# An antibody Fv against a glutaredoxin domain

The target is a glutaredoxin domain-containing protein from Actinomycetota: MTQGTPTQVDLYWRPGCGFCSSLRRQLDKLSIERVEHDIWDDPSHAAVVRQHADGNETVPTVVVGDVGMVNPSAAELVAHLAQHAPHLLPDGVEAPQPGAVGRALGKIFR

The starting binder is an antibody Fv: VH: QITLKESGPTLVKPTQTLTLTCTFSGFSLSTDDVIISWIRQPPGKALEWLASIFRSKPNGYNPSLKSRLTVTKDTSKNQVVLTMTNMDPVDTATYYCARSFDWSYDYWGQGTLVTVSS VL: DIQMTQSPSSLSTSVGDRVTITCRASQDIGNFLAWYQQKPGKAPKLLIYDATSLQSGVASRFSGSGSGTDFTFTISSLQPEDVATYFCQQGLSKHWTFGQGTKLEIK

Modelled complex:
């Protein structure tokens, strides 16, 4: 399927999500603009997440064009943008090294 | 140290309005991405979620009680206030305030028993 | 709203026994399920979140399993201090709902 150039970063999140707040803070620090969608406010947002997360409502989920990244790190998102949508990266933000994007699944800091 | 503590009347009469205050410390509702919820438990019965607040704004209300509930944040203090109108004896319960960091409640107040009777 | 149904409603068993409690959701909730312990006169204590993840400071004899609609909470070897009521809770919807509880007693 052929897609046009992605025009924005779509961040799907919900209130009280620790991974969501961590990602949002890192994206703010990097000045990465995005449109934020609260999946508890509108069921259509939860449906988008389910399309990318194998039917689950796992947040944060970031969508750029057709590509969904479930629970990505900021480094993983930057790497994706650098390779596939560099026009959405602010000037001076560098792609991270391979292997820098992993994190523990299913855990949040408490 | 994260703490939450409920305060308010322990006895109310039917039809009166209940006002409960949750005083918290060790985290910020304005900068931390956490939710404070009010949850009640009638004696010997299941927990029932009532209302939640996120970033000084109501996040949701229990649909069966929505017309009777208001949750607000006191901007001058680390306090969340629950108001529940038209109290009835079936509303007798222990009322908790609790914090969720994601969607599960990792910190709870001790609870306050509110008895509704003539 | 999502209804949570626990089984059994009460259970009496011996120290050292394996305890199993089940929770069923009225719809698919993925892994958005938590388990709580509540002792008389006390607030609930979070034991397990994300269906299987042990909360910090919780003894390893407690475990959870399942996904979707059917979930199981297990105490591998019952201790006297585990006498309590146990509740499940779904976290998929912001209209949080709890199971009715399972009262655990020692014979």
């Amino acid at each position: 399927m052929t897609q046009g150039t992605p025009t924005q970063v779509d961040l799907y999140w919900r209130p009280g999500c620790g991974f969501c707040s961590s990602l949002r803070r890192q994206l703010d620090k990097l000045s990465i603009e995005r449109v934020e969608h609260d999946i508890w406010d509108d069921p259509s947002h939860a449906a988008v997440v389910r399309q990318h997360a194998d039917g689950n409502e796992t947040v944060p989920t970031v969508v750029v064009g057709d590509v969904g990244m479930v629970n990505p790190s900021a480094a993983e998102l930057v790497a994706h943008l650098a390779q596939h949508a560099p026009h959405l990266l602010p000037d001076g933000v560098e792609a991270p090294q391979p292997g820098a994007v992993g994190r523990a699944l299913g855990k949040i800091f408490r | 140290q994260i703490t939450l503590k409920e305060s308010g009347p322990t006895l109310v009469k039917p039809t009166q309005t209940l006002t409960l205050t949750c005083t918290f410390s060790g985290f910020s509702l304005s900068t931390d991405d956490v939710i404070i919820s009010w949850i009640r438990q009638p004696p010997g019965k299941a927990l029932e979620w009532l209302a939640s607040i996120f970033r000084s704004k109501p996040n949701g209300y229990n649909p069966s009680l929505k017309s009777r509930l208001t949750v607000t944040k006191d901007t001058s203090k680390n306090q969340v206030v629950l108001t529940m109108t038209n109290m009835d004896p079936v509303d007798t319960a222990t009322y908790y305030c609790a914090r969720s960091f994601d969607w599960s409640y990792d910190y709870w107040g001790q609870g306050t028993l509110v008895t509704v009777s003539s | 709203d999502i209804q949570m149904t626990q089984s059994p409603s009460s259970l009496s068993t011996s120290v050292g026994d394996r305890v199993t409690i089940t929770c069923r959701a009225s719809q698919d909730i993925g892994n958005f399920l938590a388990w709580y312990q509540q002792k008389p006169g006390k607030a609930p204590k979070l034991l397990i979140y994300d269906a299987t993840s042990l909360q910090s400071g919780v003894a390893s004899r407690f475990s959870g399993s399942g996904s979707g609609t059917d979930f199981t909470f297990t105490i591998s070897s019952l201790q006297p201090e585990d006498v309590a009521t146990y509740f499940c809770q779904q976290g998929l919807s912001k209209h949080w709902t709890f199971g009715q509880g399972t009262k655990l007693e020692i014979k």

The site centres on the target's W13, at the end of a strand, and the loop R14, P15, G16 and C17, which leads into a helix carrying G18, S21 and R24. Other target loops supply W40, D41, N56 and E57. At the start, the heavy chain covers the region around P15, while the light chain meets W40 and E57. Numbering is sequential along each chain and follows no antibody scheme.

All structures here are predictions, and each gain or loss in binding is computed from them rather than measured. Each mutant is made from, and compared with, the best design so far, called the reference.

## CDR-H3, CDR-L3 and the target's W40

Heavy-chain F101→Y with light-chain L92→D gives a predicted loss. In the reference, heavy-chain F101 rests on the target's G18, while light-chain L92 lies against the target's E57 and hydrogen-bonds through its backbone to W40. The mutant cannot be placed reliably, so its contacts are unknown. An aspartate beside E57 might be repelled, but the two swaps cannot be judged separately.

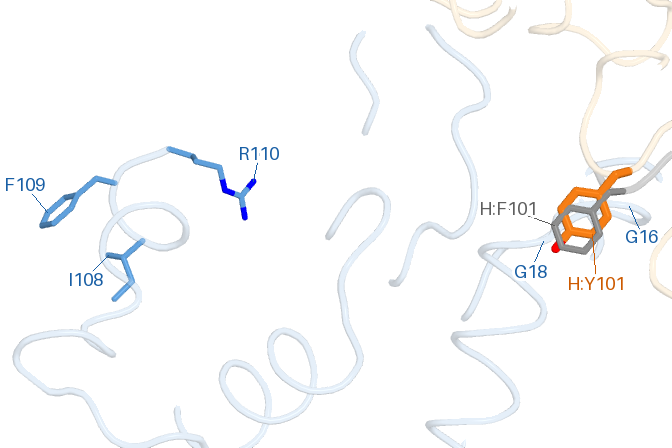
Heavy-chain F101→Y with target G16, G18, I108, F109 and R110, showing the old side chain in gray, the new one in orange and target residues in blue. In every panel, a dashed line is a polar contact in that particular model; the discussion ignores those that don't recur across predictions.

Light-chain S93→T and W96→F together bring a large predicted gain. Threonine only grazes the target's W40, as serine does, and phenylalanine takes over the tryptophan's packing against it. Elsewhere, heavy-chain W103 comes off the target's R14, and light-chain F32 eases away from its E57. The smaller ring may fit better beside W40, though the contacts do not explain so large a change. Both swaps enter the reference.

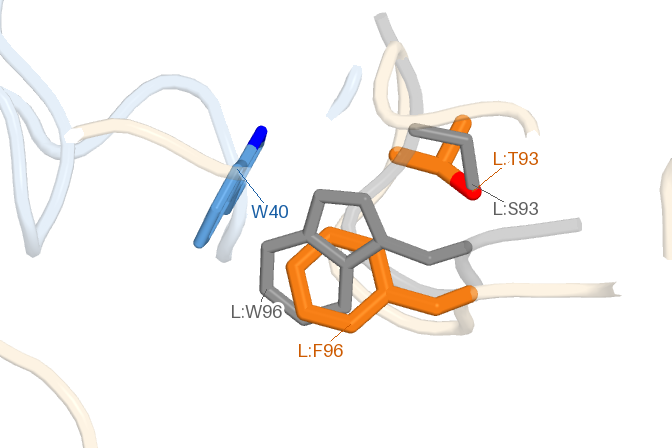
Light-chain W96→F and S93→T beside target W40.

At the same positions, light-chain T93→N and F96→A produce a predicted loss. Asparagine stays as marginal to the target's W40 as threonine, whereas alanine keeps no steady contact. The likely cost is the missing ring, since a methyl group cannot reach as far or cover as much of an indole.

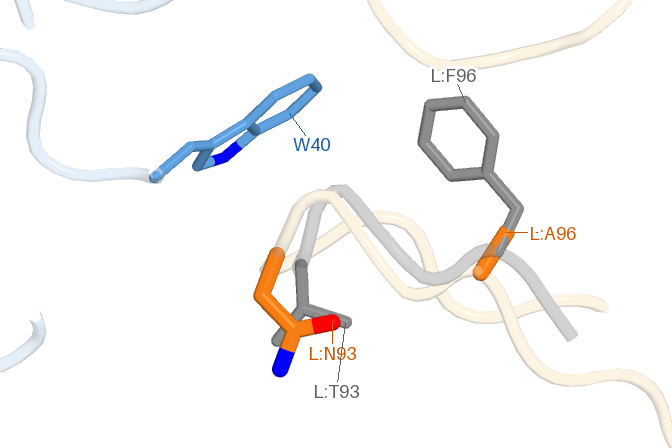
Light-chain T93→N and F96→A beside target W40.

## CDR-H2 against the target's W13 and P15

Pairing heavy-chain F54→L with light-chain T93→L leads to a large predicted loss. The reference lays heavy-chain F54 against the target's W13 and P15, a natural setting for an aromatic ring, which can pack on both indole and proline. The mutant has no dependable pose. Leucine keeps the hydrophobicity but lacks the flat face, which may matter here.

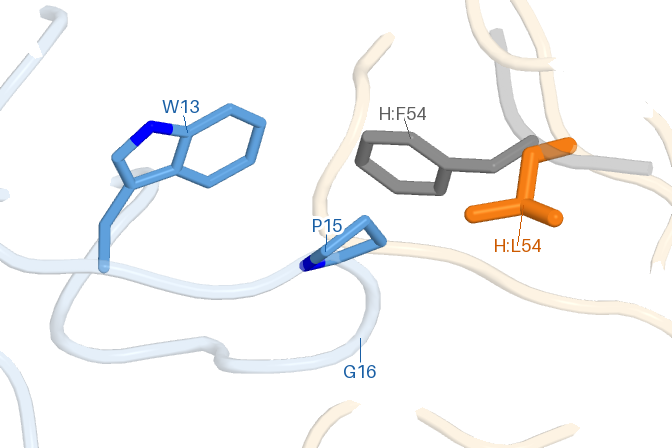
Heavy-chain F54→L with target W13, P15 and G16.

Heavy-chain F54→I with light-chain T93→V also comes out as a large predicted loss. Again the model cannot settle on a placement. Valine is nearly the shape of threonine, and that position only brushes the target's W40 in the reference, so suspicion falls on removing the ring from W13 and P15, although no mutant tests that alone.

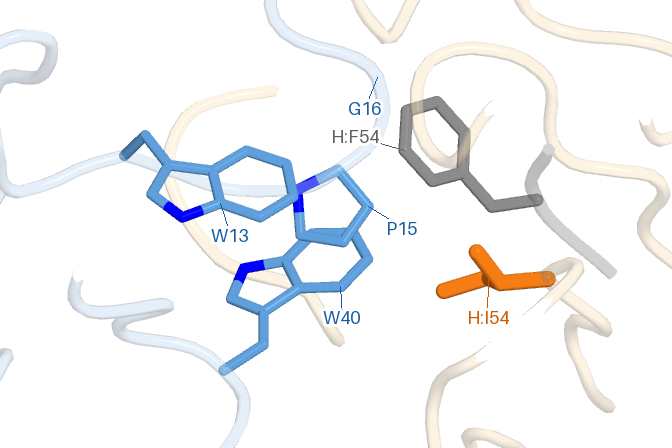
Heavy-chain F54→I with target W13, P15, G16 and W40.

With heavy-chain F54→H and N59→Y, the result is a predicted loss. Histidine holds on to the target's P15 but gives up W13. The tyrosine keeps the asparagine's contact with P15, reaches W40 and hydrogen-bonds to the target's D38. Heavy-chain D33 also gains a bond to the target's G16 backbone, while heavy-chain I35 loses its packing on W40. The new contacts apparently do not repay those surrendered, and the reference stands.

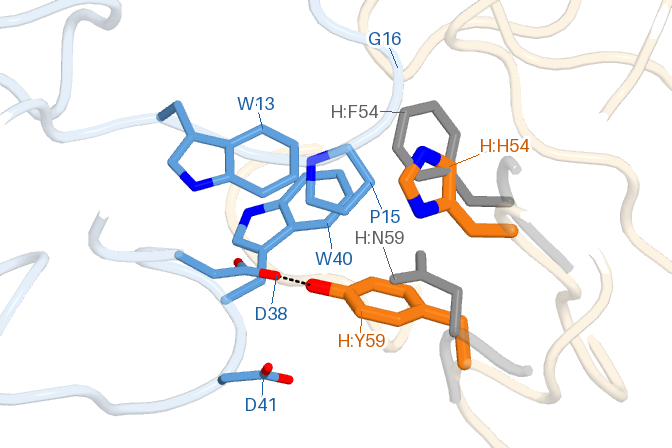
Heavy-chain N59→Y and F54→H with target W13, P15, G16, D38, W40 and D41.

## The light-chain rim and CDR-H2

Light-chain G30→E and F32→K yield a predicted gain. Where glycine has no steady contact, glutamate lies against the target's N56 and hydrogen-bonds to the backbone of E57. The phenylalanine only skims the target's R14 and E57, and the lysine replacing it finds no lasting partner. The glutamate is the more plausible contributor, and it shows that an acid can sit near an acidic residue when it engages the main chain. Both swaps are carried forward.

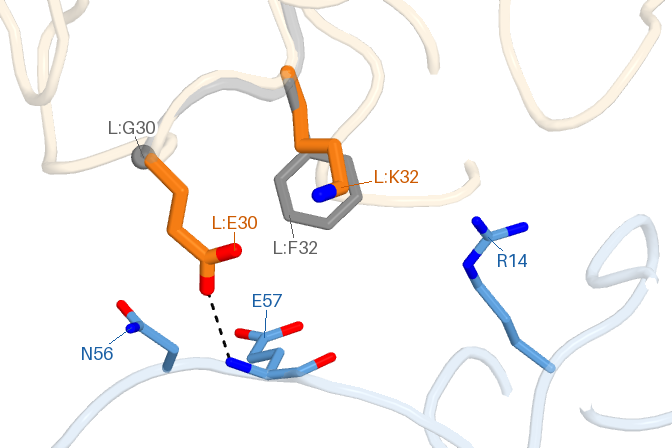
Light-chain G30→E and F32→K with target R14, N56 and E57.

Combining heavy-chain F54→Y with light-chain Y49→Q gives a predicted gain. Tyrosine preserves the ring's packing on the target's W13 and P15, and heavy-chain D33 now settles against the target's G16 and bonds to the backbone of G16 and C17. In the light-chain framework, glutamine drops the contact that Y49 makes with R110, the target's C-terminal residue, and heavy-chain F101 lets go of R110 too. Either swap could be helping the Fv seat on the central loop, and both join the reference.

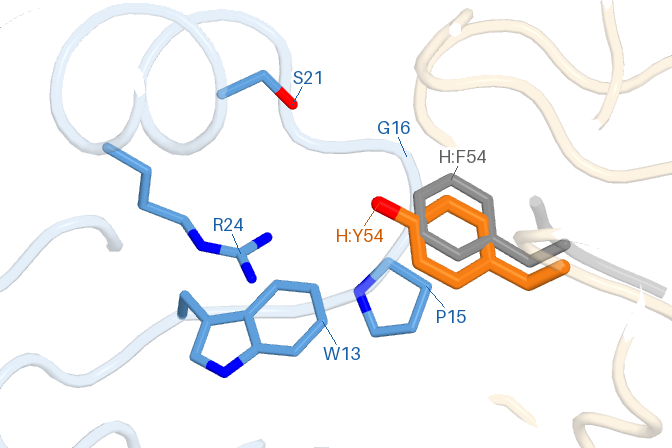
Heavy-chain F54→Y with target W13, P15, G16, S21 and R24.

## Where both chains meet the target's W40

Heavy-chain W103→D plus light-chain T93→M registers a predicted loss. In the current reference, heavy-chain W103 packs against the target's W40, whereas the aspartate merely approaches R14. Methionine remains peripheral to W40. Heavy-chain D102 loses its salt bridge to the target's R14, and around the target's G18, heavy-chain F101 and D102 gain contacts as D33 loses one. The added acid seems to cost aromatic packing while unsettling an existing charge pair.

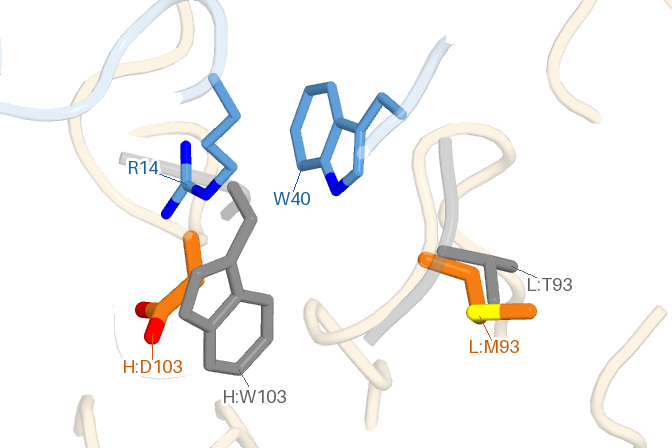
Heavy-chain W103→D and light-chain T93→M with target R14 and W40.

Swapping heavy-chain I35→P and light-chain F96→D causes a large predicted loss. Both original side chains touch the target's W40, and the isoleucine also meets P15. No trustworthy pose emerges for the mutant. Proline could distort the heavy-chain backbone, and aspartate would put a charge in a nonpolar patch, so either might be responsible.

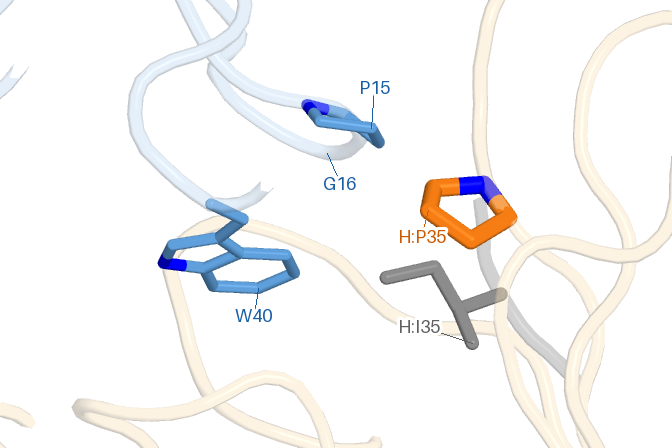
Heavy-chain I35→P with target P15, G16 and W40.

Heavy-chain I35→L with light-chain L92→F leaves predicted binding essentially unchanged. The new leucine only brushes the target's P15 and G16, where isoleucine packs against P15 and W40, and heavy-chain D102 loses its backbone bond to the target's R14. Phenylalanine reproduces the contacts of light-chain L92, lying against the target's E57 and bonding to W40 through the backbone, which needs no particular side chain. The swaps may each be neutral or may offset one another, and neither is kept.

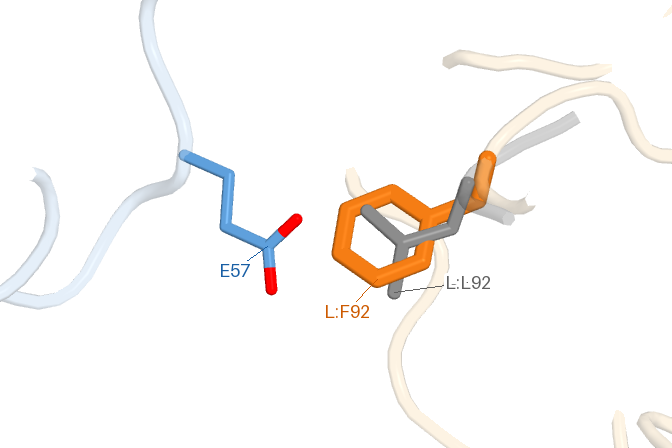
Light-chain L92→F beside target E57.

## Charges around the target's R14 loop

The mutant carrying heavy-chain D33→R and light-chain G91→D shows a large predicted loss. In the reference, heavy-chain D33 hydrogen-bonds to the target's S21 and to the backbone of G16, C17 and G18. A carboxylate suits such a spot, because backbone amides at the start of a helix lack their usual acceptors. Arginine cannot fill that role, and instead lies on the target's W13, close to the like charge of R24.

The pose shifts as well. Where glycine hardly meets the target's W40, light-chain D91 forms a salt bridge and a backbone bond with the target's R14, while heavy-chain D102 loses those same interactions. The new bridge thus only replaces an old one, and fresh hydrogen bonds to the target's G16, S21 and T58 apparently fail to compensate.

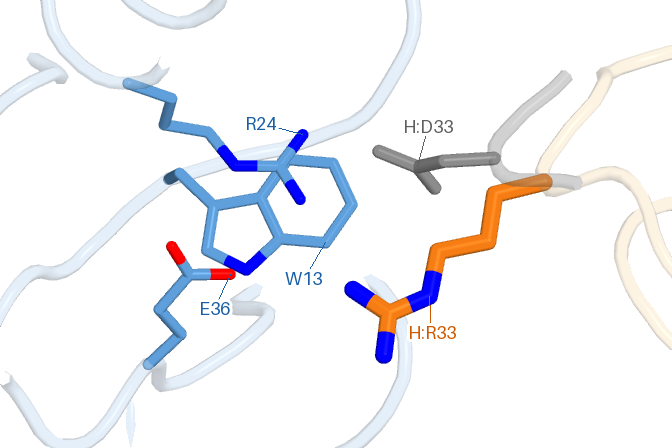
Heavy-chain D33→R with target W13, R24 and E36, the old binder laid onto the new pose.

For heavy-chain R55→Q and D102→I, the outcome is a large predicted loss. The arginine has only a glancing contact with the target's S21, and glutamine has no steady one. Isoleucine retains the aspartate's backbone bonds to the target's R14 and G16 but cannot form the salt bridge to R14. This suggests that the charge pair matters beyond the main-chain bonding, although the glutamine may share the blame.

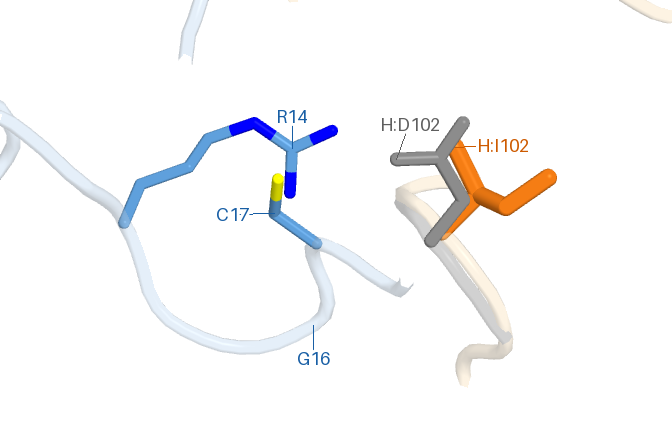
Heavy-chain D102→I with target R14, G16 and C17.

## CDR-H2 and CDR-L3 on the target's tryptophans

Heavy-chain Y54→V alongside light-chain K94→W ends in a large predicted loss. The reference has the tyrosine on the target's W13 and P15 and the lysine along W40, but the mutant's placement is too uncertain to read. Valine follows the pattern of leucine and isoleucine at heavy-chain 54, and a bulky tryptophan might also crowd W40.

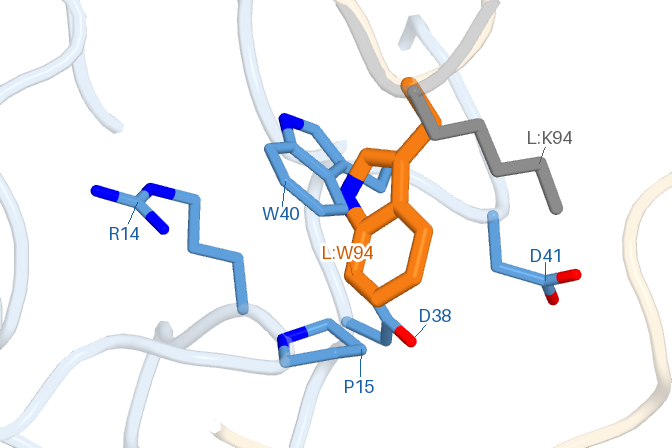
Light-chain K94→W with target R14, P15, D38, W40 and D41, the mutant laid onto the reference pose.

Heavy-chain Y54→G and light-chain F96→S amount to a predicted loss. Neither new residue holds a steady contact, so the rings' packing on the target's W13, P15 and W40 is gone. Heavy-chain D33 releases the target's G16 and C17, while heavy-chain D32 moves in to touch W13, bond to the G16 backbone and pair with R24. Glycine may leave room for this rearrangement, which could explain a milder loss than those of the mutants with branched side chains here.

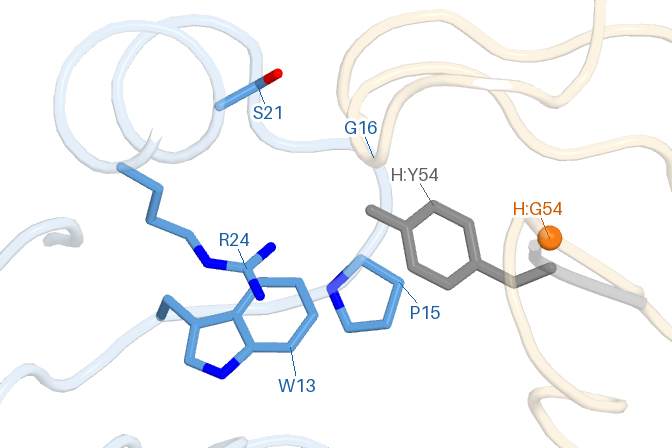
Heavy-chain Y54→G with target W13, P15, G16, S21 and R24.

## The interface as a whole

The best design carries heavy-chain F54→Y and light-chain G30→E, F32→K, Y49→Q, S93→T and W96→F. It represents a large predicted gain over the start, with an interface modelled at moderate confidence.

Its sequence is: VH: QITLKESGPTLVKPTQTLTLTCTFSGFSLSTDDVIISWIRQPPGKALEWLASIYRSKPNGYNPSLKSRLTVTKDTSKNQVVLTMTNMDPVDTATYYCARSFDWSYDYWGQGTLVTVSS VL: DIQMTQSPSSLSTSVGDRVTITCRASQDIENKLAWYQQKPGKAPKLLIQDATSLQSGVASRFSGSGSGTDFTFTISSLQPEDVATYFCQQGLTKHFTFGQGTKLEIK

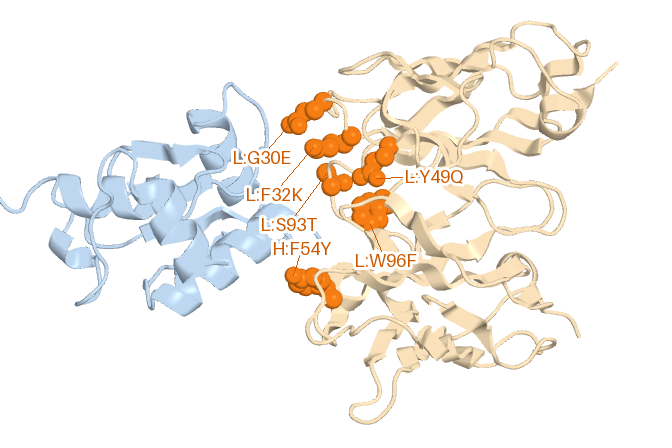
The final complex, with the target in pale blue, the binder in pale orange and side chains that differ from the start as orange spheres.

The predictions favor acids at heavy-chain 33 and 102, the first facing the target's G16 to G18 backbone and S21, the second paired with R14. They favor a six-membered aromatic ring at heavy-chain 54, tyrosine in the best design, across the target's W13 and P15. Around the target's W40 they favor packing from heavy-chain I35 and W103 and light-chain K94 and F96, plus a backbone bond from light-chain 92, where leucine and phenylalanine both serve. At the rim, a glutamate at light-chain 30 can reach the target's N56 and E57 backbone.

Because the swaps come in pairs, these individual preferences remain inferences. On that footing, the predictions argue against aliphatic or small residues at heavy-chain 54, against small or acidic replacements for the side chains around the target's W40, and against giving up either aspartate that holds the target's R14 loop.